# Mutations in a minibinder against MraZ

The binder covered a surface of the bacterial transcriptional regulator MraZ that ran from a patch of helices, across several strands, to a charged loop. It was a 65-residue minibinder that met this surface with two helices and the loop between them.

Target sequence: MFFGEYEHNIDDKGRVIMPAKFREDLGMVFYVTKGLNNCLFVYPKEAWEKRIEELGRLGDNQEQVRRFKRIFFSNASQNVLDKQGRVVITPKLRQEASLTKEIVFIGVNDHIEIWDAKNWEEYINMDDETYETLASYLDNPQL

Starting binder sequence: SNDERWAAMMRRIHELYLQKLEELMAELRAEGYDEDSDEFFDIVFAKAQEFWEEQIEKMIEELEQ

Computed backbone of the complex, before any changes:
């Protein structure tokens, strides 16, 4: 399980320290793909396998589902940590998430999210919806 | 079913990637690269990434037929 928020700087080659708190549960090999809201999702092997199964259950009857699957898989990359615990984020994925020098790792239970630090701050401070208002949607979610 | 095909292919690609990774590391060690160096990791990652992208492209093509 992944929790918390950690800030790190990415270098010119796209290397960044994976938070030490995340490394044991992440494992040696993990998956990075395009996320929602201009971020990246990072999955350990088990979470990745579950995500694939969930996507497989959607079927391919609808063009929107097929298109989502193509984008999801074509942007996915398999990754490893180096001996210093660094991950390489490819230029394509850095562009997809609009990453600059400062980035944020967010633990979201079964996966990690990677955000540009300014985009993350804007996201959590956006609009007049408070944490309490957002929590009320959990009883009656609108999709 | 198509759903099981996607999952099975991704598991197969995962296994192939692990094998490729081990092969690449063994090749570079045999060529005298220092496996603790940034150069070693950069080469292994770049070649493994190319392999991964090829497998994903093939999978997408096969599943769309």
């Amino acid at each position: 399980m992944f929790f918390g928020e950690y800030e790190h700087n990415i270098d010119d080659k796209g290397r960044v320290i994976m938070p030490a708190k995340f490394r044991e549960d992440l494992g040696m090999v993990f998956y990075v793909t395009k996320g929602l809201n201009n971020c990246l999702f990072v999955y350990p092997k088990e979470a990745w396998e579950k995500r694939i199964e969930e996507l497989g259950r959607l079927g391919d009857n609808q063009e929107q589902v097929r298109r989502f699957k193509r984008i999801f898989f074509s942007n996915a990359s398999q990754n490893v940590l180096d001996k210093q615990g660094r991950v390489v984020i490819t230029p394509k994925l850095r562009q997809e998430a609009s990453l600059t020098k400062e980035i944020v790792f967010i633990g979201v239970n079964d996966h990690i999210e990677i955000w540009d630090a300014k985009n993350w701050e804007e996201y959590i401070n956006m609009d007049d919806e408070t944490y309490e208002t957002l929590a009320s949607y959990l009883d009656n979610p609108q999709l | 079913s198509n759903d099981e095909r996607w999952a099975a292919m991704m598991r197969r690609i995962h296994e192939l990637y692990l094998q490729k990774l081990e092969e690449l590391m063994a090749e570079l060690r045999a060529e005298g690269y220092d496996e603790d160096s940034d150069e070693f990791f950069d080469i292994v990652f770049a070649k493994a990434q190319e392999f991964w992208e090829e497998q994903i492209e093939k999978m997408i093509e096969e599943l769309e037929q």

All structures were predicted, and each mutation's effect came from comparing computed interfaces rather than from measurement. Each candidate carried one mutation in the binder and was compared with its parent, the working design, meaning the best design up to that point.

## Arginine in place of Asn2

With arginine in place of Asn2, predicted binding came out about equal to that of the starting design. At the beginning of the first helix, the asparagine had only grazed target Asp60, and the arginine could not be placed reliably. Asn2 stayed.

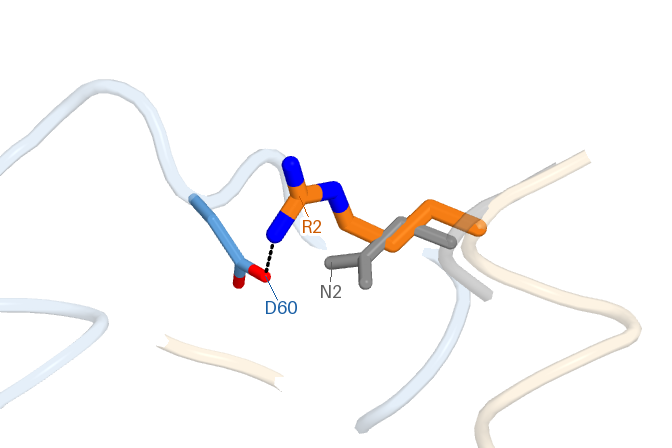
Arginine (orange) in place of Asn2 (gray), with target Asp60 (blue). Dashes in these pictures mark polar contacts in a single prediction; only those that persist from model to model count as bonds in the text.

## Leucine in place of Ala7

Leucine in place of Ala7 improved predicted binding. The small alanine had scarcely reached target Ile52 and Glu53, whereas leucine rested against target Glu49. Salt bridges also appeared from binder Asp3 to target Arg57 and from binder Arg11 to Glu49, suggesting that the larger side chain helped seat the first helix. This candidate became the working design.

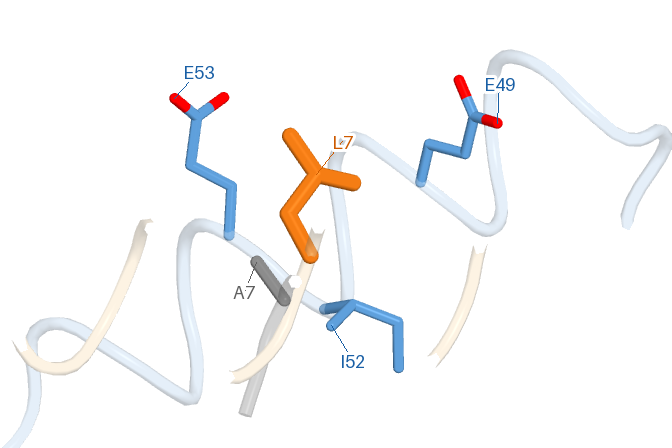
Leucine in place of Ala7, with target Glu49, Ile52 and Glu53.

## Glutamate in place of Asp38

For glutamate in place of Asp38, the computed verdict on binding was neutral. Either acid, early in the second helix, formed salt bridges with target Arg15 and Arg86, so the extra length seemed tolerable. Binder Phe45 lost contact with target Thr90. Asp38 was retained.

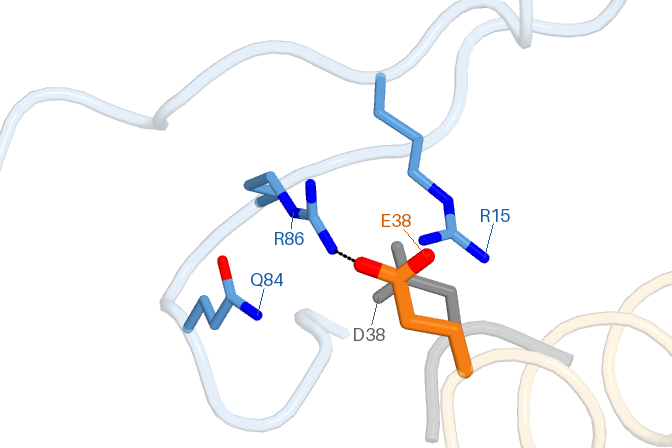
Glutamate in place of Asp38, with target Arg15, Gln84 and Arg86.

## Leucine in place of Trp6

The candidate with leucine in place of Trp6 was predicted to bind more avidly than the working design. Tryptophan had lain against target Gly56, Lys69 and Phe73. Leucine kept Phe73 and exchanged the others for target Ile52 and Leu55, while binder Leu7 also reached Ile52. A compact aliphatic side chain probably fitted this hydrophobic patch better than a broad ring. Leu6 was carried forward.

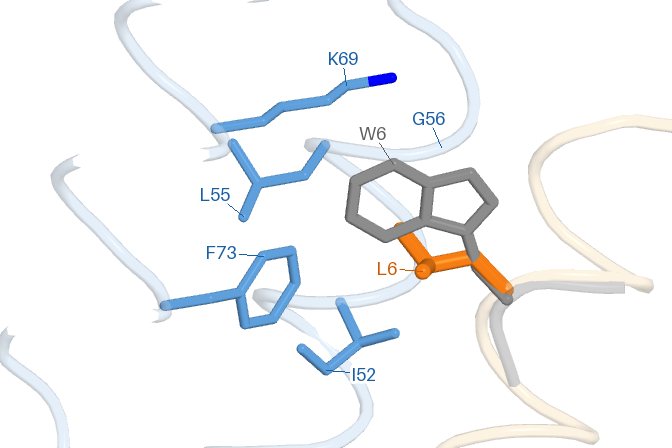
Leucine in place of Trp6, with target Ile52, Leu55, Gly56, Lys69 and Phe73.

## Tyrosine in place of Asp38

With tyrosine in place of Asp38, the model looked like a worse binder than the working design. The aspartate had paired with target Arg15 and Arg86, while the tyrosine's position was uncertain. A bulky, neutral ring may have been unable to replace those polar contacts. The mutation was dropped.

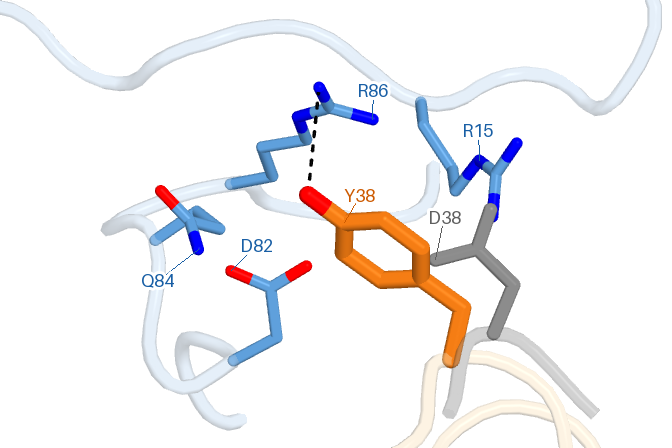
Tyrosine in place of Asp38, with target Arg15, Asp82, Gln84 and Arg86.

## Methionine in place of Leu7

Methionine in place of Leu7 gave a binder predicted to be looser than the working design. Both side chains touched target Glu49, Ile52 and Glu53, but with methionine, binder Asp3 no longer leaned on Glu53, nor binder Arg11 on Glu49. Branched leucine may have supported its neighbors better than flexible methionine did, and it was kept.

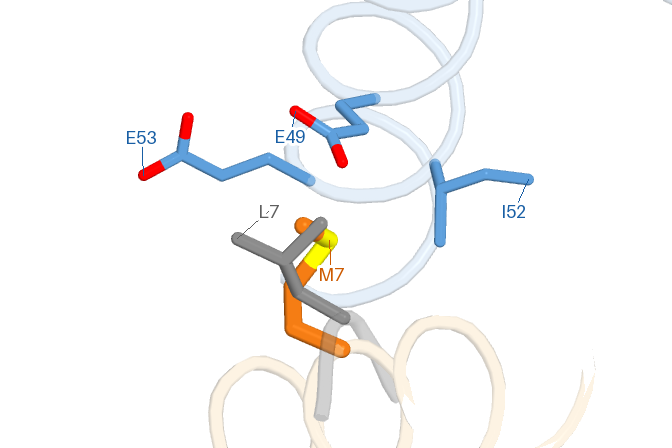
Methionine in place of Leu7, with target Glu49, Ile52 and Glu53.

## Threonine in place of Ile13

With threonine in place of Ile13, computed binding came out weaker than for the working design. Either residue only brushed target Gln78, so the direct contact explained little. Farther along the helix, binder Leu6 lost target Leu55 and binder Leu7 lost target Ile52, hinting at an indirect effect on how the helix sat. Ile13 remained.

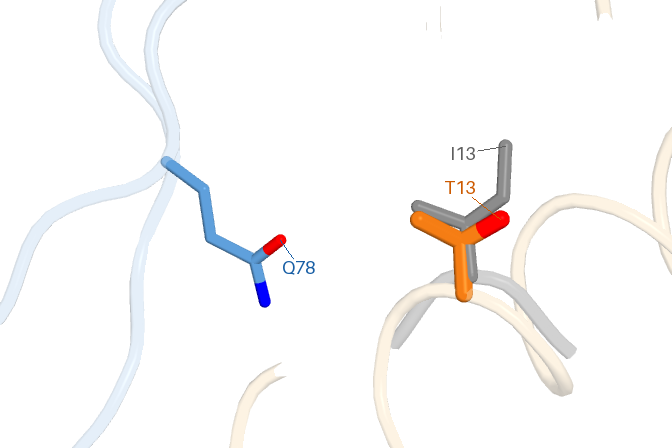
Threonine in place of Ile13, with target Gln78.

## Aspartate in place of Glu64

When aspartate stood in place of Glu64, predicted binding held. At the end of the second helix, the shorter acid still made the salt bridge to target Arg70, so exact length appeared unimportant there. The working design kept Glu64.

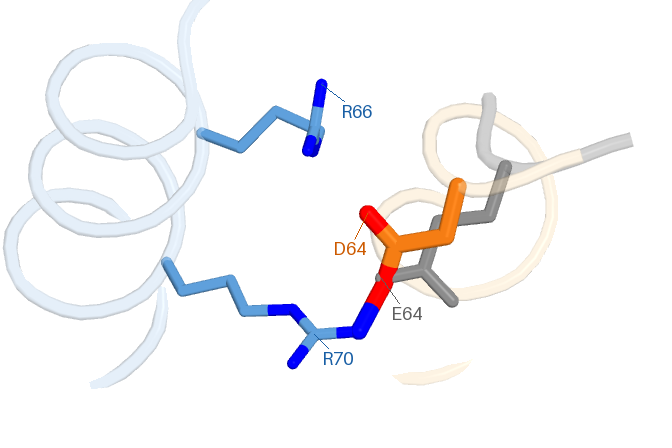
Aspartate in place of Glu64, with target Arg66 and Arg70.

## Asparagine in place of His14

For asparagine in place of His14, the predicted effect on binding was unfavorable. From the middle of the first helix, histidine had hydrogen-bonded to target Tyr31 and Gln78 and rested on target Val29 and Lys45. Asparagine engaged only Tyr31, probably because the smaller amide could not span the site as the ring had. His14 stayed.

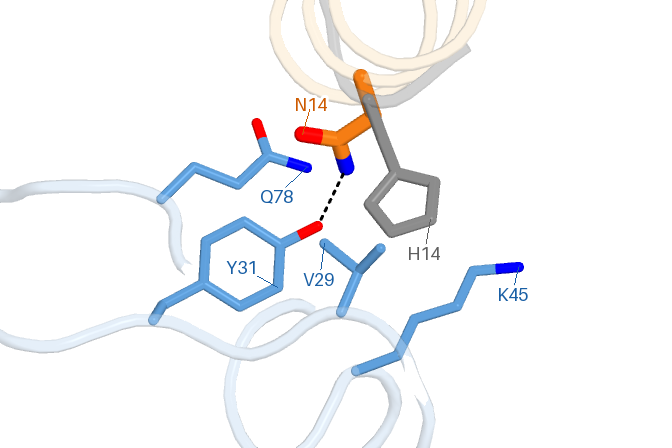
Asparagine in place of His14, with target Val29, Tyr31, Lys45 and Gln78.

## Tryptophan in place of Phe41

The candidate with tryptophan in place of Phe41 was expected to bind more avidly than the working design. In the second helix, phenylalanine had contacted target Asp82 and Val88, whereas tryptophan lay along target Asp82 and Lys83. Its wider ring may have covered that loop more fully. Trp41 entered the working design.

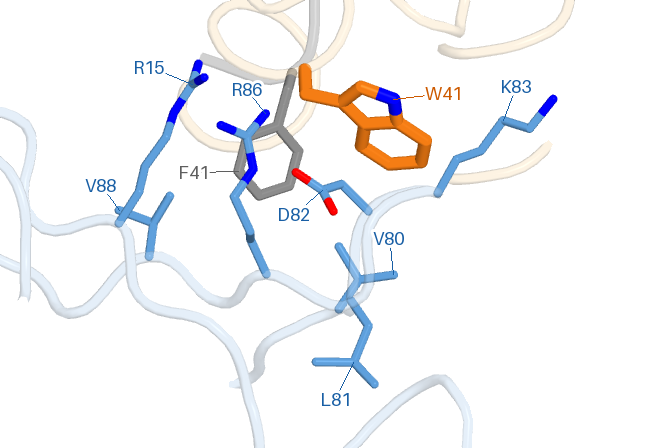
Tryptophan in place of Phe41, with target residues including Asp82, Lys83 and Val88.

## Arginine in place of Trp41

With arginine in place of Trp41, the model looked like a far worse binder than the working design. Arginine made a salt bridge to target Asp82, but gave up the contact with target Lys83 and brought its positive charge near target Arg86. Binder Leu6, His14 and Tyr17 also lost some packing. Repulsion and the missing aromatic surface plausibly outweighed the new ion pair. Trp41 was retained.

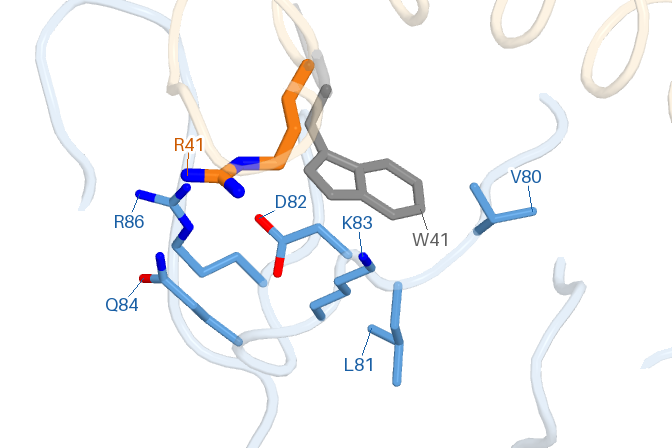
Arginine in place of Trp41, with target residues including Asp82, Lys83 and Arg86.

## Leucine in place of Phe45

Leucine in place of Phe45 gave a binder computed to be looser than the working design. From the second helix, phenylalanine had reached target Val80 and Val88 on the strands, but leucine touched only Val88. It was apparently too short to bridge them and offered nothing in exchange. The mutation was set aside.

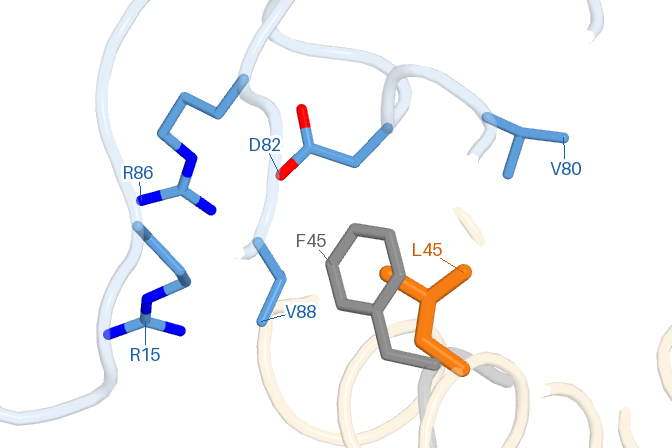
Leucine in place of Phe45, with target residues including Val80 and Val88.

## Asparagine in place of Asp38

With asparagine in place of Asp38, predicted binding came out level with the working design. Hydrogen bonds to target Arg15 and Arg86 replaced the salt bridges. Taken with the glutamate and tyrosine results, this suggested that the site needed a modestly sized hydrogen-bond acceptor more than a full negative charge. Asp38 stayed.

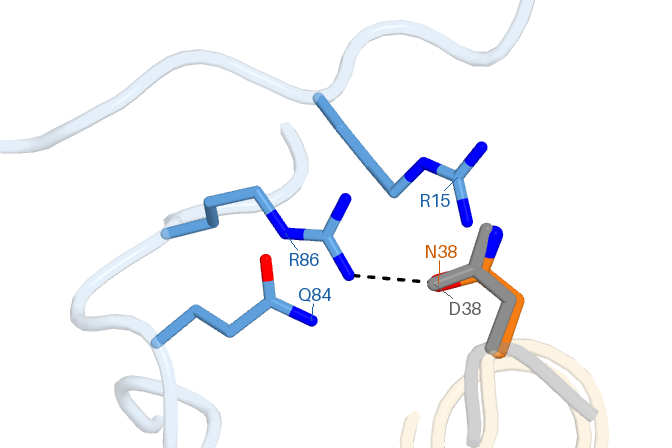
Asparagine in place of Asp38, with target Arg15, Gln84 and Arg86.

## Histidine in place of Asn2

Histidine in place of Asn2 left predicted binding about where it was. In the working design the asparagine now hydrogen-bonded to target Asp60, while histidine merely skimmed that residue and target Gly56. The bond, at the edge of the interface, seemed to contribute little. Asn2 was kept.

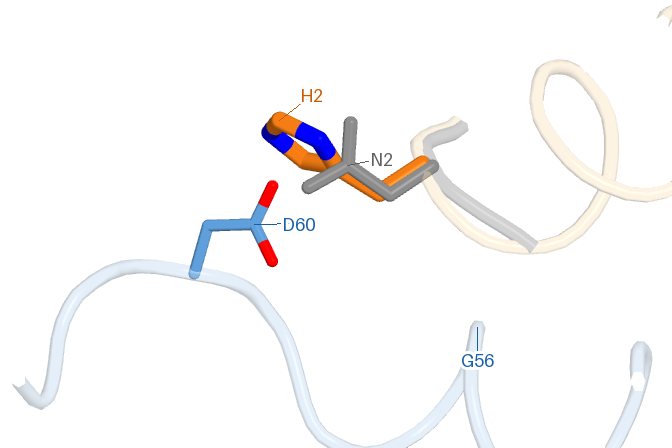
Histidine in place of Asn2, with target Gly56 and Asp60.

## Phenylalanine in place of Asp3

For phenylalanine in place of Asp3, the computed verdict on binding was unfavorable. The ring kept the contacts with target Gly56 and Arg57 and added target Glu53, but binder Leu7 lost Glu53 and binder Leu6 lost target Leu55. It may have crowded the leucines, and it also removed a negative charge beside Arg57. Asp3 remained.

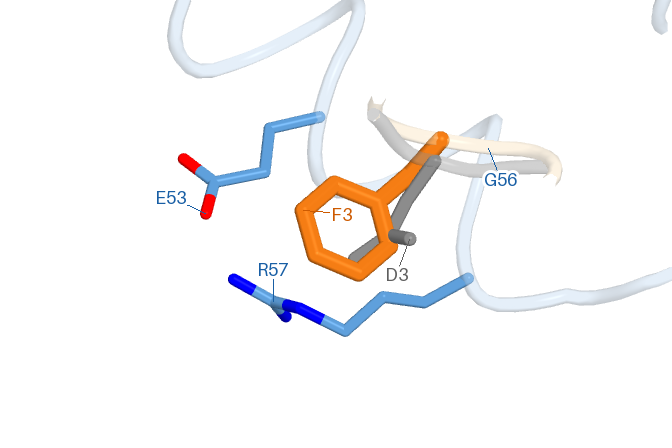
Phenylalanine in place of Asp3, with target Glu53, Gly56 and Arg57.

## Glutamine in place of Phe45

The candidate with glutamine in place of Phe45 was predicted to bind more avidly than the working design. Phenylalanine had simply rested on target Val80 and Val88. Glutamine still touched Val88 and hydrogen-bonded to the target backbone at Val80 and Arg86, while binder Gln49 gained contact with target Thr90. The amide probably satisfied exposed backbone groups, which neither phenylalanine nor leucine could do. Gln45 was carried forward.

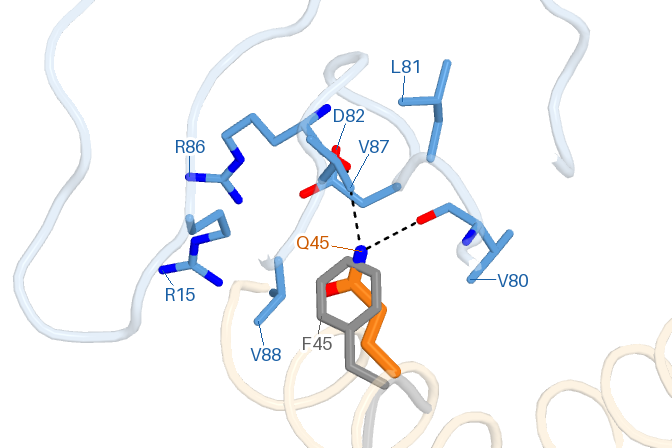
Glutamine in place of Phe45, with target residues including Val80, Arg86 and Val88.

## Phenylalanine in place of Leu6

With phenylalanine in place of Leu6, the model looked like a much worse binder than the working design. The ring still met target Ile52 and Phe73 but missed target Leu55, and binder Ile60 lost its own contact with Phe73. As with tryptophan, an aromatic side chain seemed the wrong shape for this patch, though the contacts hardly explained so large a drop. Leu6 stayed.

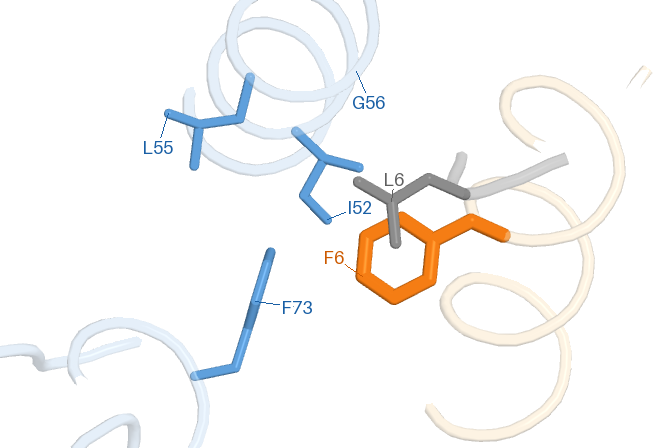
Phenylalanine in place of Leu6, with target Ile52, Leu55, Gly56 and Phe73.

## Aspartate in place of Glu35

Aspartate in place of Glu35 gave a binder predicted to be about as tight as the working design. From the loop between the binder's helices, either acid formed a salt bridge with target Lys83. Aspartate also lay against the lysine, with no evident benefit, and Glu35 was retained.

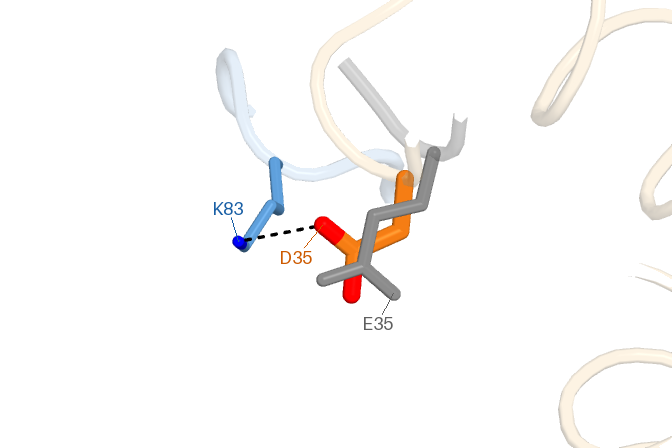
Aspartate in place of Glu35, with target Lys83.

## Asparagine in place of Tyr17

With asparagine in place of Tyr17, predicted binding came out weaker than for the working design. The tyrosine, on the first helix, had covered target Val29 and Gln78 and hydrogen-bonded to the latter's backbone. Asparagine still bonded to Gln78 but fell short of Val29, and binder Gln45 lost its bond to the backbone of target Arg86. The ring's reach therefore seemed to matter, and Tyr17 was kept.

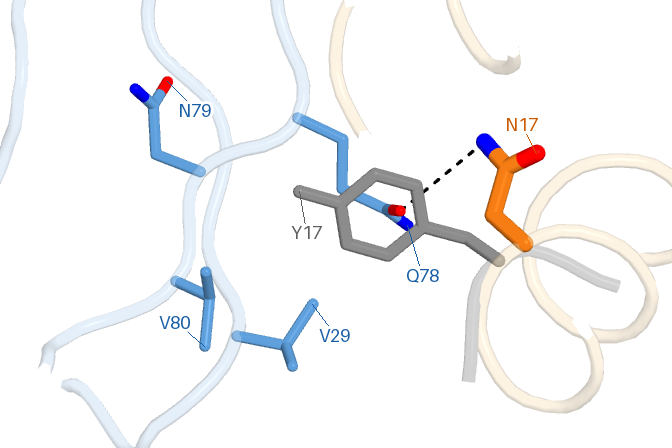
Asparagine in place of Tyr17, with target Val29, Gln78, Asn79 and Val80.

## The resulting design

The best design overall had leucine in place of both Trp6 and Ala7, tryptophan in place of Phe41, and glutamine in place of Phe45. It was predicted to bind far better than the start, and its interface was modelled with confidence.

Final binder sequence: SNDERLLAMMRRIHELYLQKLEELMAELRAEGYDEDSDEFWDIVQAKAQEFWEEQIEKMIEELEQ

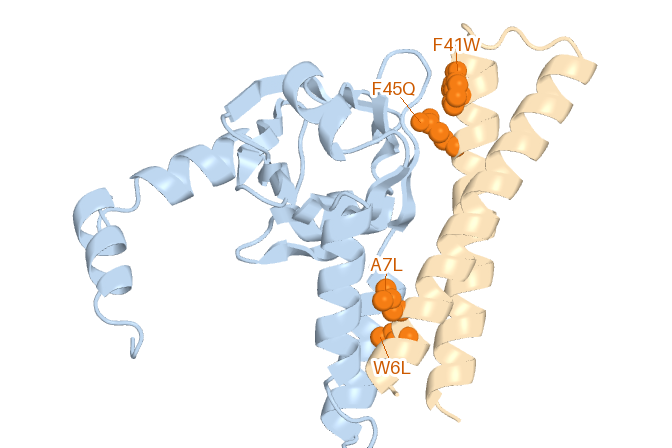
The whole final complex, with MraZ in pale blue, the binder in pale orange and the side chains that differ from the start as orange spheres.

## What MraZ wanted from a binder

On the target's helical patch around Ile52, Leu55 and Phe73, the predictions favored leucines at binder positions 6 and 7, with aspartate at 3 beside target Arg57. Against target Val29, Tyr31 and Gln78, they favored rings able both to pack and to hydrogen-bond, namely binder His14 and Tyr17. Binder Met10, Trp52, Ile56, Met59 and Ile60 also packed at the interface, but were never varied.

Along the target's strands and charged loop, the predictions favored a broad aromatic at binder position 41, an amide that reached the target backbone at 45, and an acid or small amide at 38 facing target Arg15 and Arg86. Either acid served at binder positions 35 and 64, and position 2 tolerated the replacements tried.

The predictions weighed most heavily against phenylalanine at binder position 6 and arginine at 41. They also disfavored bulky rings at 3, 6 and 38, alanine or methionine at 7, smaller polar residues at 13, 14 and 17, and leucine at 45.